# Substitutions in a nanobody against an RlpA-like protein

The target is the RlpA-like protein double-psi beta-barrel domain-containing protein from *Endocarpon pusillum*.

Target sequence: MKSTLIFSLVTLLSTTSLAQKFTGGRATFYSPSVGLGSCGETHADSDLVVAGPSSMMPGACGKTVMITNTGTGNGAGNTISAEVVDTCAGCGESDLDLSIGAFDQLTNGDLAAGVATIDSYGSINERISGSTVKS

Starting nanobody, numbered sequentially: DVQLQASGGGSVQAGGSLRLSCVASQNDIENFRLGWYRQVPGSQRERVALIFLDRTTYAGSVEGRFTISRDNAKNSIYLQMNNLKPEDSAVYYCRASFFDVYWGQGTQVTVSS

Co-folded model of the target and the binder:
């Protein structure tokens, strides 16, 4: 029942956007300060930003994604809010490449983990053929 | 759905100050990423300042001169621009973002030398 409400796509009540939940993904990290992101901006490593899968880009540029650490390691249960600013060509549909600062907050400073298991939520997977964007 | 109305632009001599305002319609903006962007003709729109919760960030070219702030009770964000330079001349846009991105109409800032 709760998952149905989460995934009911808010289509019954909203004409502005379609939000989706992705489960069981992987969070890795990168340094956004080393170059221009695909959304046309450079960000500091401490900014709460992510690179998203190619399938969601460029439509997700500037949008917020909520990310929950669902693993068993440091930071388990943490939720962060990040802005989508770049493309991660190696990411699967549920994966995100977090800025160093975002990964630090997600894992309580455990960068040595290298990867964390996540769920994420947001309007990050918009498709042309199935577009329901009403912003 | 959020509508944004930017104001406060104008003409000023170099070294002067201006304060931009942006009012959001109908929605609580507390949890949004709020920002100011600027654009000159022929260039891509540039992020100038961002505020999210208690965090602020600035483009290097304006750091120390510009200050973004917000008033959640008035659904408003502001950009205080001090020590203005001719290269700050642009159309300034406010932006609010959460699951969707919303843009205000631009307000022109012109800085004469």
């Amino acid at each position: 029942m709760k998952s149905t409400l989460i995934f009911s796509l808010v289509t019954l009540l909203s004409t502005t956007s379609l939000a989706q939940k992705f489960t069981g993904g992987r969070a890795t990290f990168y340094s956004p300060s080393v170059g221009l992101g695909s959304c046309g901006e450079t960000h500091a490593d401490s900014d709460l930003v992510v690179a998203g899968p190619s399938s969601m880009m460029p439509g997700a540029c500037g949008k917020t994604v909520m990310i929950t650490n669902t693993g068993t390691g440091n930071g388990a249960g943490n939720t962060i809010s990040a802005e989508v600013v770049d493309t991660c060509a190696g990411c699967g549909e549920s994966d995100l490449d977090l800025s160093i600062g975002a990964f630090d907050q997600l894992t309580n400073g455990d960068l040595a983990a290298g990867v964390a298991t996540i769920d994420s939520y947001g309007s990050i997977n918009e498709r042309i053929s199935g577009s329901t964007v009403k912003s | 759905d959020v509508q944004l109305q930017a104001s406060g632009g104008g003409s000023v001599q170099a070294g002067g100050s201006l304060r931009l305002s942006c009012v959001a319609s109908q929605n609580d903006i507390e949890n949004f990423r709020l920002g100011w962007y600027r654009q000159v003709p022929g260039s891509q729109r540039e992020r100038v300042a961002l505020i999210f919760l208690d965090r602020t960030t600035y483009a290097g070219s304006v750091e120390g001169r510009f200050t973004i702030s917000r008033d959640n009770a008035k659904n408003s964000i502001y950009l205080q621009m001090n020590n203005l330079k001719p290269e700050d001349s642009a159309v300034y846009y406010c932006r609010a973002s959460f699951f969707d991105v919303y843009w205000g109409q631009g307000t022109q800032v012109t800085v004469s030398s």

All structures and binding effects described here are predicted by computation, not measured in the laboratory.

## Round 1: tyrosine in place of Phe99

The starting nanobody is the first reference, and its CDR3 residue Phe99 packs against target Gly122. Applied to the reference, tyrosine is predicted to disfavor binding. The variant has no reliable pose, but the added hydroxyl may be hard to accommodate where the ring meets the target.

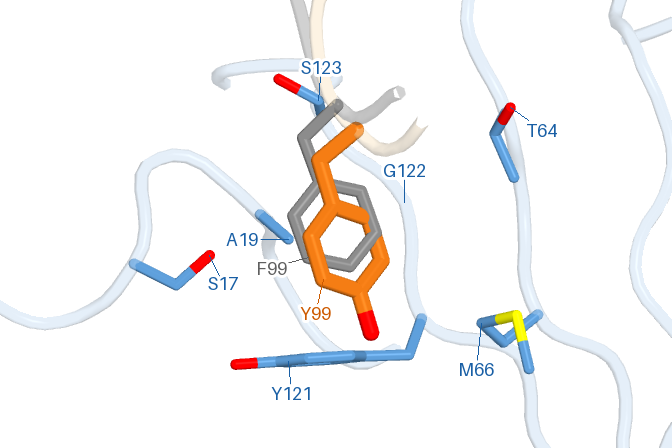
Tyrosine in place of Phe99 near target Met66, Tyr121 and Gly122, with the old side chain gray, the new one orange and target residues blue. Here and below, any dashes link polar atoms that lie close in one sampled model; only those that persist from model to model count as bonds in the text.

## Round 2: histidine in place of Arg55

Arg55, in CDR2, grazes target Leu48 and Gln105. Judged against the reference, the histidine variant's predicted hold is looser. Its placement is uncertain, though arginine's reach or charge may matter more than those light contacts suggest.

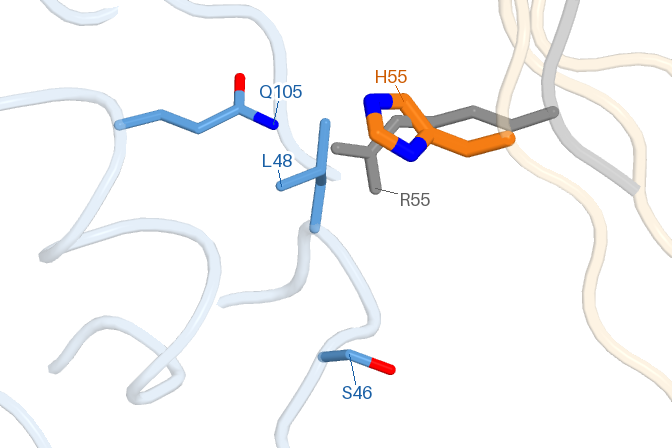
Histidine in place of Arg55, near target Ser46, Leu48 and Gln105.

## Round 3: phenylalanine in place of Leu50

Leu50, in CDR2, lightly brushes target Glu83. Under this substitution, computed affinity moves downward. No dependable pose emerges; a rigid, larger ring may crowd this spot.

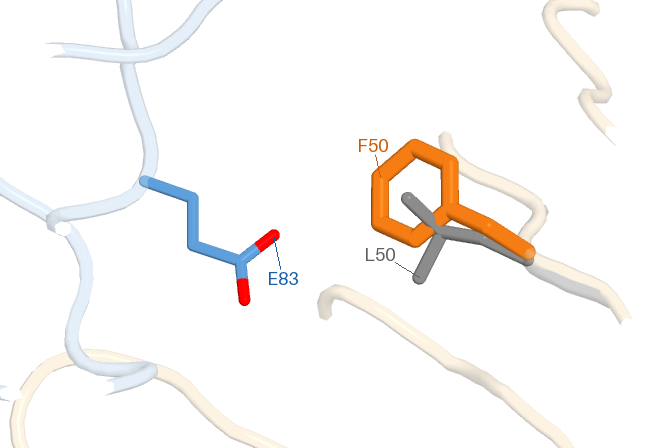
Phenylalanine in place of Leu50, overlaid on the reference pose near target Glu83.

## Round 4: valine in place of Arg55, serine in place of Arg95

Arg55 skims target Leu48 and Gln105, while Arg95 in CDR3 forms a salt bridge with target Glu83. The pair reduces predicted affinity and leaves the pose unresolved. Serine cannot replace that salt bridge, but either substitution could be responsible.

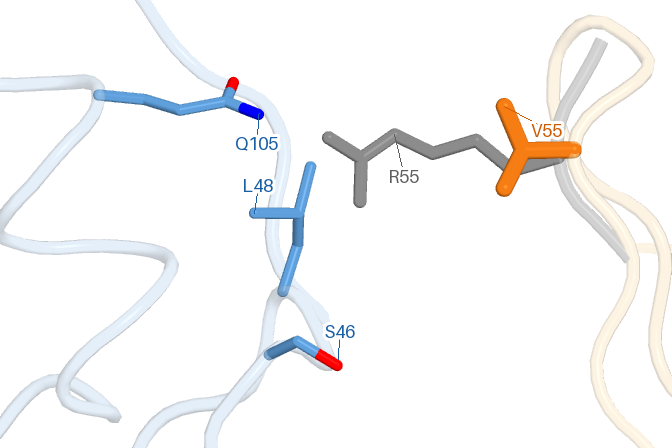
Valine in place of Arg55, overlaid on the reference pose near target Ser46, Leu48 and Gln105.

## Round 5: tyrosine in place of Arg33, glycine in place of Leu53, isoleucine in place of Val101

Arg33, in CDR1, hydrogen-bonds to target Thr64 and Ser81 and packs against Ala82 and Glu83. Leu53 in CDR2 has no consistent contact, and Val101 in CDR3 rests on target Gly62 and Lys63. Together, the substitutions are predicted to disfavor binding. Without a trustworthy pose, the loss of Arg33's hydrogen bonds is only one candidate explanation.

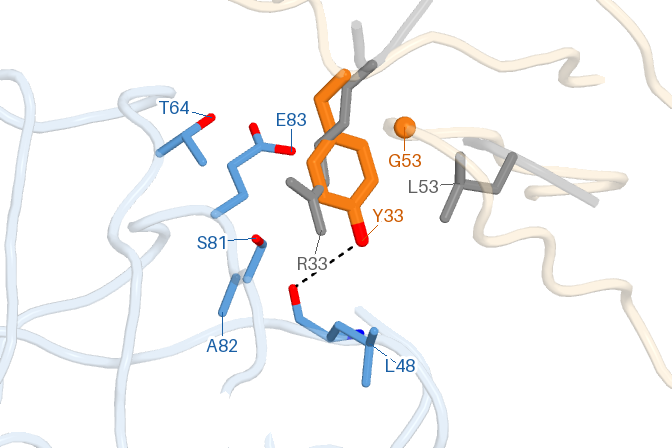
Tyrosine in place of Arg33 and glycine in place of Leu53, near target Leu48, Thr64, Ser81 and Glu83.

## Round 6: asparagine in place of Asp28, histidine in place of Arg33, serine in place of Thr57

Asp28 in CDR1 makes no steady contact, Arg33 bonds to target Thr64 and Ser81, and Thr57 in CDR2 just reaches target Asp47. This variant's modelled hold is firmer, and it becomes the reference.

Asn28 stays clear of the target, His33 keeps the bonding to Ser81 but not Thr64, and Ser57 hydrogen-bonds to Asp47. The pose shifts, bringing the binder's Phe52 against target Leu48. Framework Arg47 gives up a salt bridge with target Glu83 while gaining contacts with the Thr42 backbone and His43. The new seating may explain the gain, though no single substitution can be credited.

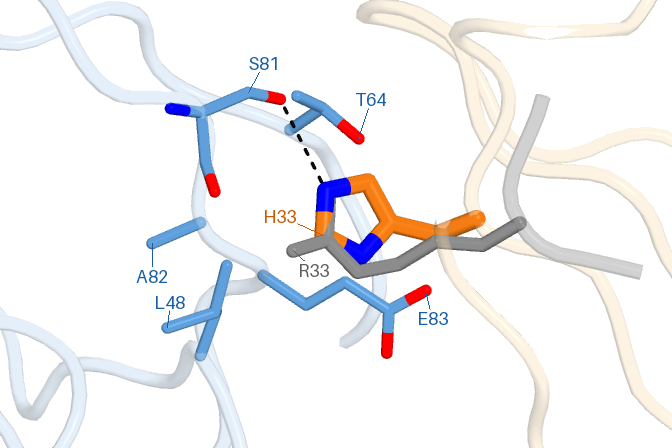
Histidine in place of Arg33, near target Thr64, Ser81, Ala82 and Glu83.

## Round 7: phenylalanine in place of Leu50, glutamate in place of both Arg95 and Ser97

Leu50 grazes target His43 and Glu83. In CDR3, Arg95 pairs with Glu83, both Arg95 and Ser97 hydrogen-bond to the target's Gly62 backbone, and Ser97 also bonds to Thr64. Under these substitutions, predicted affinity drops steeply, with no credible pose. Added negative charge near Glu83 is probably repulsive, and Phe50 has already fared poorly alone.

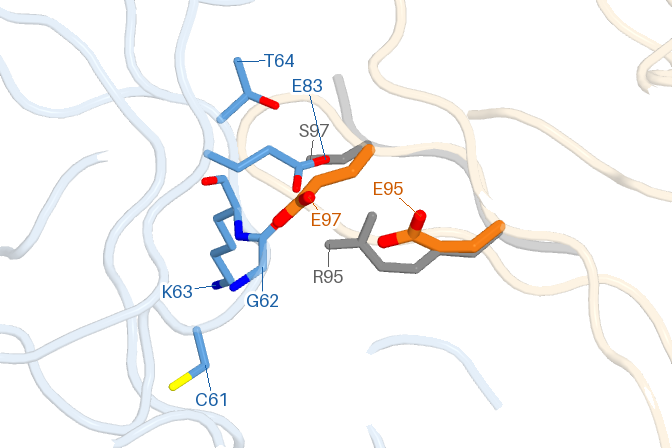
Glutamate in place of Arg95 and Ser97, overlaid on the reference pose near target Gly62, Thr64 and Glu83.

## Round 8: phenylalanine in place of Asn31

Asn31, in CDR1, has no lasting contact with the target. The substitution enhances predicted affinity and is carried forward. Phe31 makes no steady contact either, so the contacts do not explain the gain.

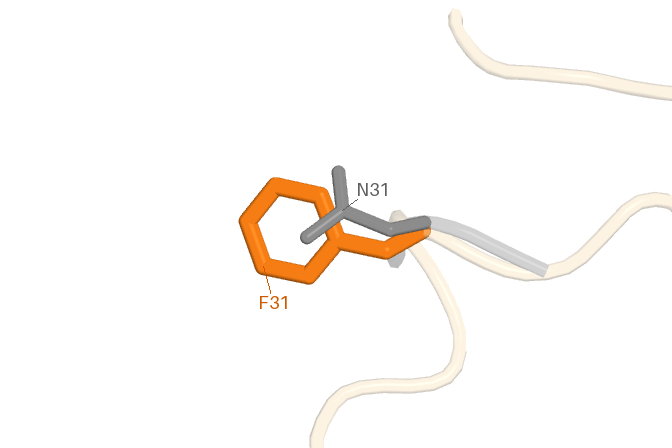
Phenylalanine in place of Asn31, with the old binder overlaid on the new pose and no target residue close enough to draw.

## Round 9: histidine in place of Arg95, asparagine in place of Ser97, arginine in place of Tyr102

Arg95 and Ser97 tie CDR3 to target Gly62, Thr64 and Glu83, while Tyr102 in the same loop has no regular partner. Applied to the reference, the set is predicted to disfavor binding strongly. The pose is indeterminate, but a shorter, mostly neutral histidine and a bulkier asparagine could both disturb that polar network.

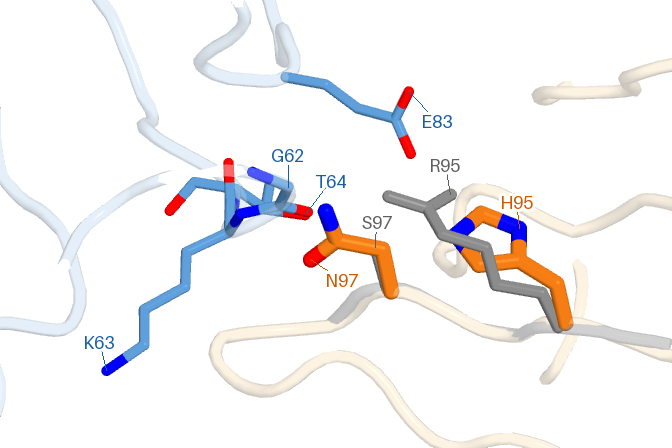
Histidine in place of Arg95 and asparagine in place of Ser97, overlaid on the reference pose near target Gly62, Thr64 and Glu83.

## Round 10: tyrosine in place of Phe52

Phe52, in CDR2, packs against target Leu48 and Ser81. The tyrosine variant's predicted hold is firmer, making it the new reference. Tyr52 touches the same residues without a new hydrogen bond. A more polar side chain may suit this site, but the contacts show no clear cause.

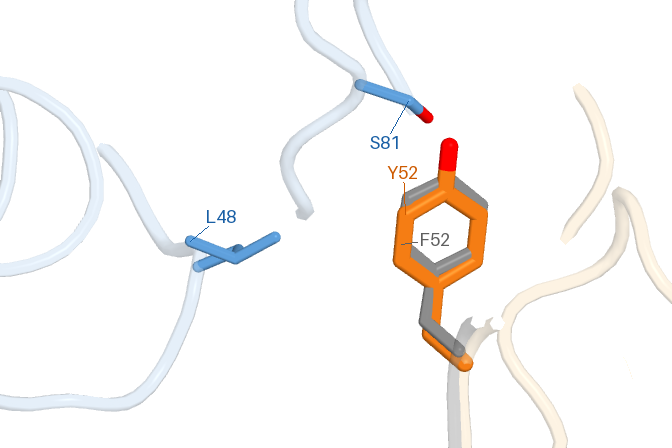
Tyrosine in place of Phe52, beside target Leu48 and Ser81.

## Round 11: proline in place of Ser57

Ser57 hydrogen-bonds to target Asp47. Under proline, computed affinity falls sharply, and no pose is convincing. Proline has no hydrogen-bond donor and constrains the backbone, so it probably forfeits that bond and may distort CDR2.

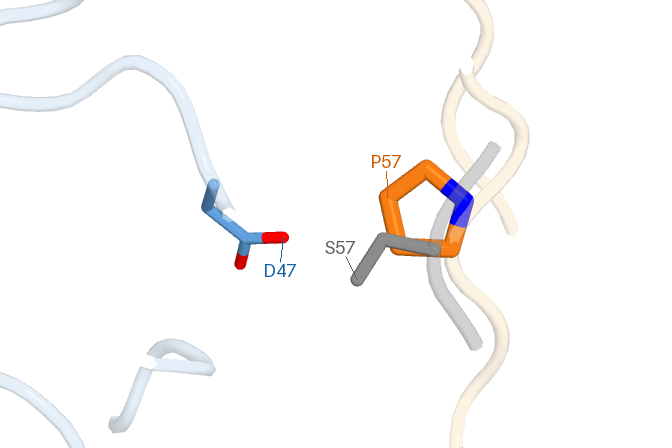
Proline in place of Ser57, beside target Asp47.

## Round 12: serine in place of Tyr52, lysine in place of Leu53

Tyr52 lies against target Leu48 and Ser81, while Leu53 has no stable contact. The pair enhances predicted affinity, and both substitutions enter the reference.

Ser52 retains contact with Leu48, and Lys53 packs against target Gln105. Elsewhere, the binder's Arg55 gains a salt bridge with Asp104, Leu50 packs on Asp47 and Arg47 hydrogen-bonds to His43. Its His33 and Val101 lose their packing on Glu83 and Lys63, respectively. Removing the ring while adding a long polar side chain may let CDR2 settle toward the target helix bearing Asp104 and Gln105, though the two effects cannot be separated.

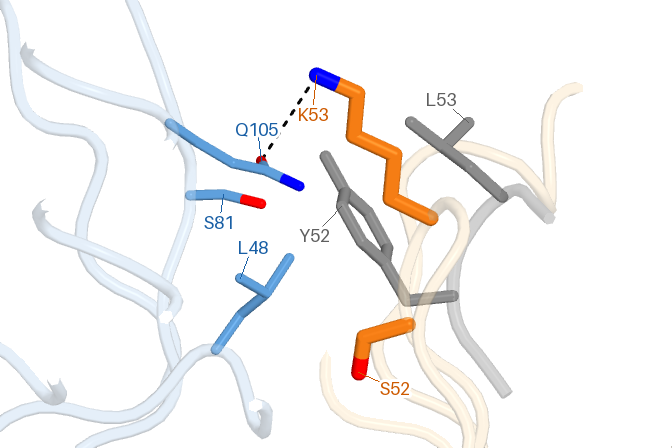
Serine in place of Tyr52 and lysine in place of Leu53, near target Leu48, Ser81 and Gln105.

## Round 13: glycine in place of Lys53, isoleucine in place of Val101

Lys53 packs on target Gln105, and Val101 on target Gly62. Applied to the reference, these substitutions are predicted to disfavor binding. Gly53 loses Gln105, while Ile101 reaches both Gly62 and Lys63. The binder's His33 and Arg55 add packing on Ser81 and Gly101, respectively, but its Phe99 loses a backbone hydrogen bond to Thr64. The extra packing apparently fails to offset the losses.

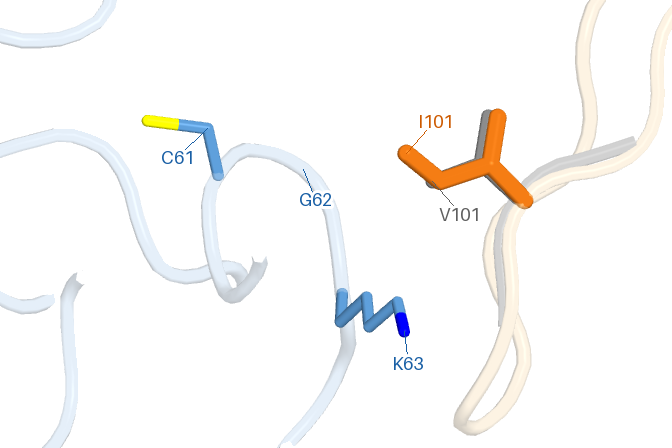
Isoleucine in place of Val101, near target Cys61, Gly62 and Lys63.

## Round 14: glutamine in place of Phe98

Phe98, in CDR3, now only brushes target Thr64. The glutamine variant's predicted hold is much looser, and its pose is unreliable. So light a contact does not account for this; the ring may instead support the shape of CDR3.

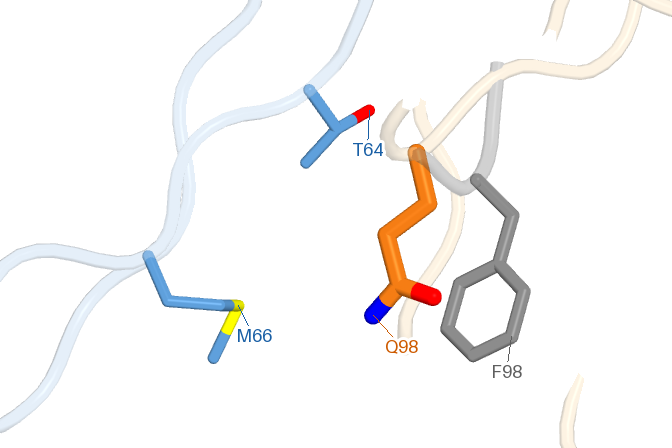
Glutamine in place of Phe98, overlaid on the reference pose near target Thr64 and Met66.

## Round 15: arginine in place of Ser52, threonine in place of Ser57

Ser52 touches target Leu48, and Ser57 bonds to target Asp47. Under the pair, modelled affinity moves far downward, with no well-defined pose. Aromatic rings fitted at position 52 earlier, so arginine's charge is a likelier problem than bulk alone. Threonine, which hardly engaged Asp47 in the starting design, may also contribute.

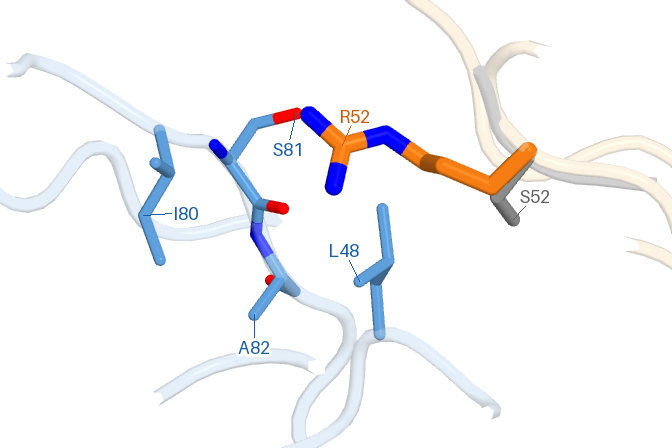
Arginine in place of Ser52, overlaid on the reference pose near target Leu48, Ile80, Ser81 and Ala82.

## Round 16: tyrosine in place of His33, lysine in place of Arg55

His33 bonds to target Ser81 and packs on Thr64 and Ala82. Arg55 pairs with target Asp104, bonds to the Ser46 backbone and lies against Leu48 and Gln105. The substitutions greatly reduce predicted affinity and yield no secure pose. Tyrosine may be poorly shaped to bond with Ser81, and lysine keeps the charge but lacks arginine's broad hydrogen-bonding group.

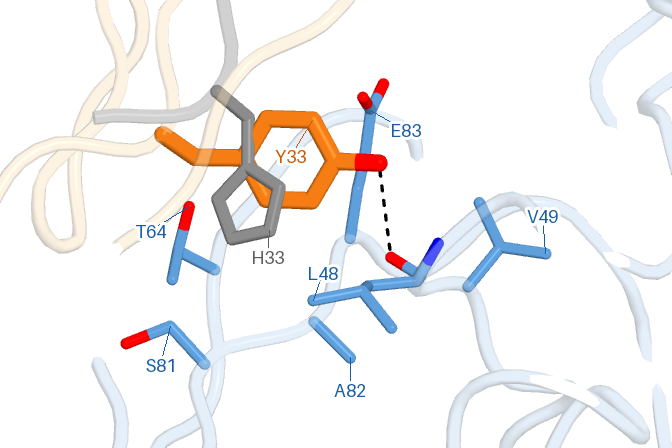
Tyrosine in place of His33, near target Thr64, Ser81, Ala82 and Glu83.

## Round 17: tyrosine in place of Phe31, glutamate in place of Arg55, asparagine in place of Asp100

Phe31 now grazes target Ser81, and Arg55 pairs with target Asp104. Asp100 in CDR3 bonds to target Ser17 and forms a salt bridge with Lys63. Applied to the reference, the set is predicted to disfavor binding heavily. The pose is unsettled, but removing both salt bridges and putting glutamate near Asp104 are plausible causes.

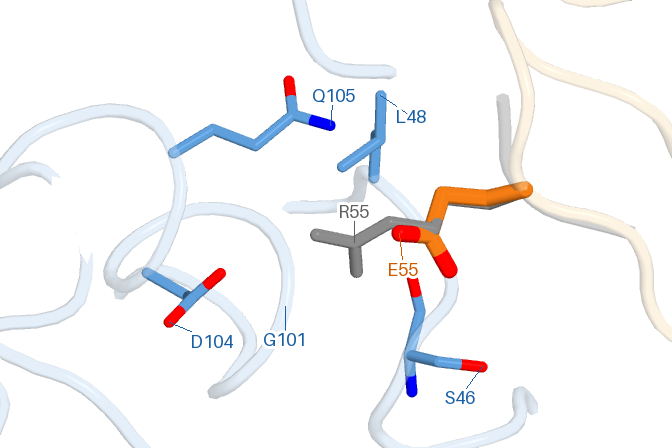
Glutamate in place of Arg55, overlaid on the reference pose near target Ser46, Leu48, Asp104 and Gln105.

## Round 18: phenylalanine in place of Leu50, tyrosine in place of Ser52

Leu50 packs on target Asp47, and Ser52 on target Leu48. Judged against the reference, this variant's predicted hold is far looser. The nanobody adopts a different pose, with Phe50 on target Phe29, Leu111 and Ala112. Tyr52 packs on target Phe29, Tyr30 and Ile100 and bonds to the Ser31 backbone. Since Tyr52 helped earlier and Phe50 hurt alone, crowding by Phe50 at the original site is the likelier cause.

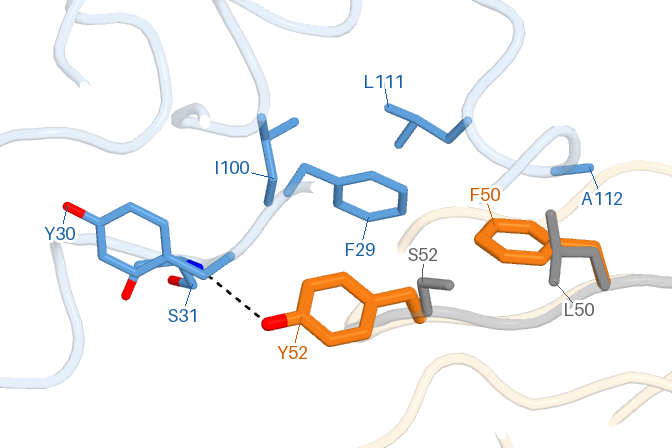
Phenylalanine in place of Leu50 and tyrosine in place of Ser52, with the old binder overlaid on the new pose near target Phe29, Tyr30, Ile100 and Leu111.

## The best design and what the target wants

The best design comes from round 12 and carries Asn28, Phe31, His33, Ser52, Lys53 and Ser57. It is predicted to bind far better than the starting nanobody, with a confidently modelled interface.

Final sequence: DVQLQASGGGSVQAGGSLRLSCVASQNNIEFFHLGWYRQVPGSQRERVALISKDRTSYAGSVEGRFTISRDNAKNSIYLQMNNLKPEDSAVYYCRASFFDVYWGQGTQVTVSS

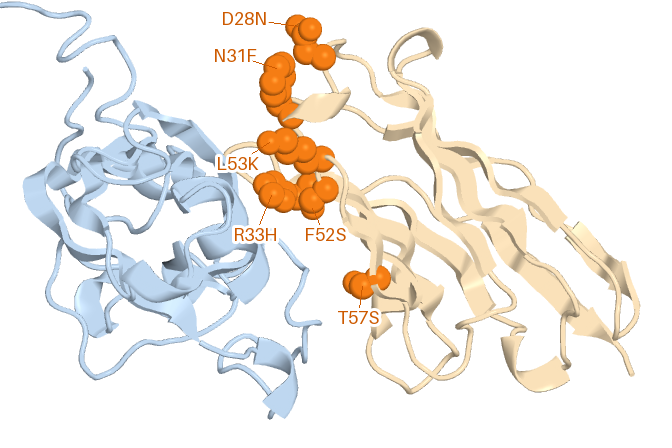
The final complex, with the target pale blue, the binder pale orange and side chains that differ from the start as orange spheres.

In CDR3, the predictions favor keeping complementary charges: Arg95 facing target Glu83, and Asp100 facing Lys63. Small, polar Ser97 and the backbone of Phe99 bond to the target strand around Thr64, while Phe99 also packs on Met66, Tyr121 and Gly122. Phenylalanine is preferred at both 98 and 99.

In CDR2, they favor arginine at 55 for target Asp104 and Ser46, serine at 57 for Asp47, leucine at 50, and Ser52 together with Lys53, which joins Asp54 in contacting target Gln105. In CDR1, they favor histidine at 33, bonding to target Ser81, and phenylalanine at 31 for reasons unexplained. Framework Tyr37 and Arg47, never varied, engage the target loop from Glu41 to His43.

The clearest things to avoid, each unfavorable alone in the predictions, are phenylalanine at 50, histidine at 55, proline at 57, glutamine at 98 and tyrosine at 99. Tyrosine at 33, arginine at 52, other replacements of Arg55 and any replacement of Arg95 or Ser97 also look risky, although that evidence comes only from combined substitutions.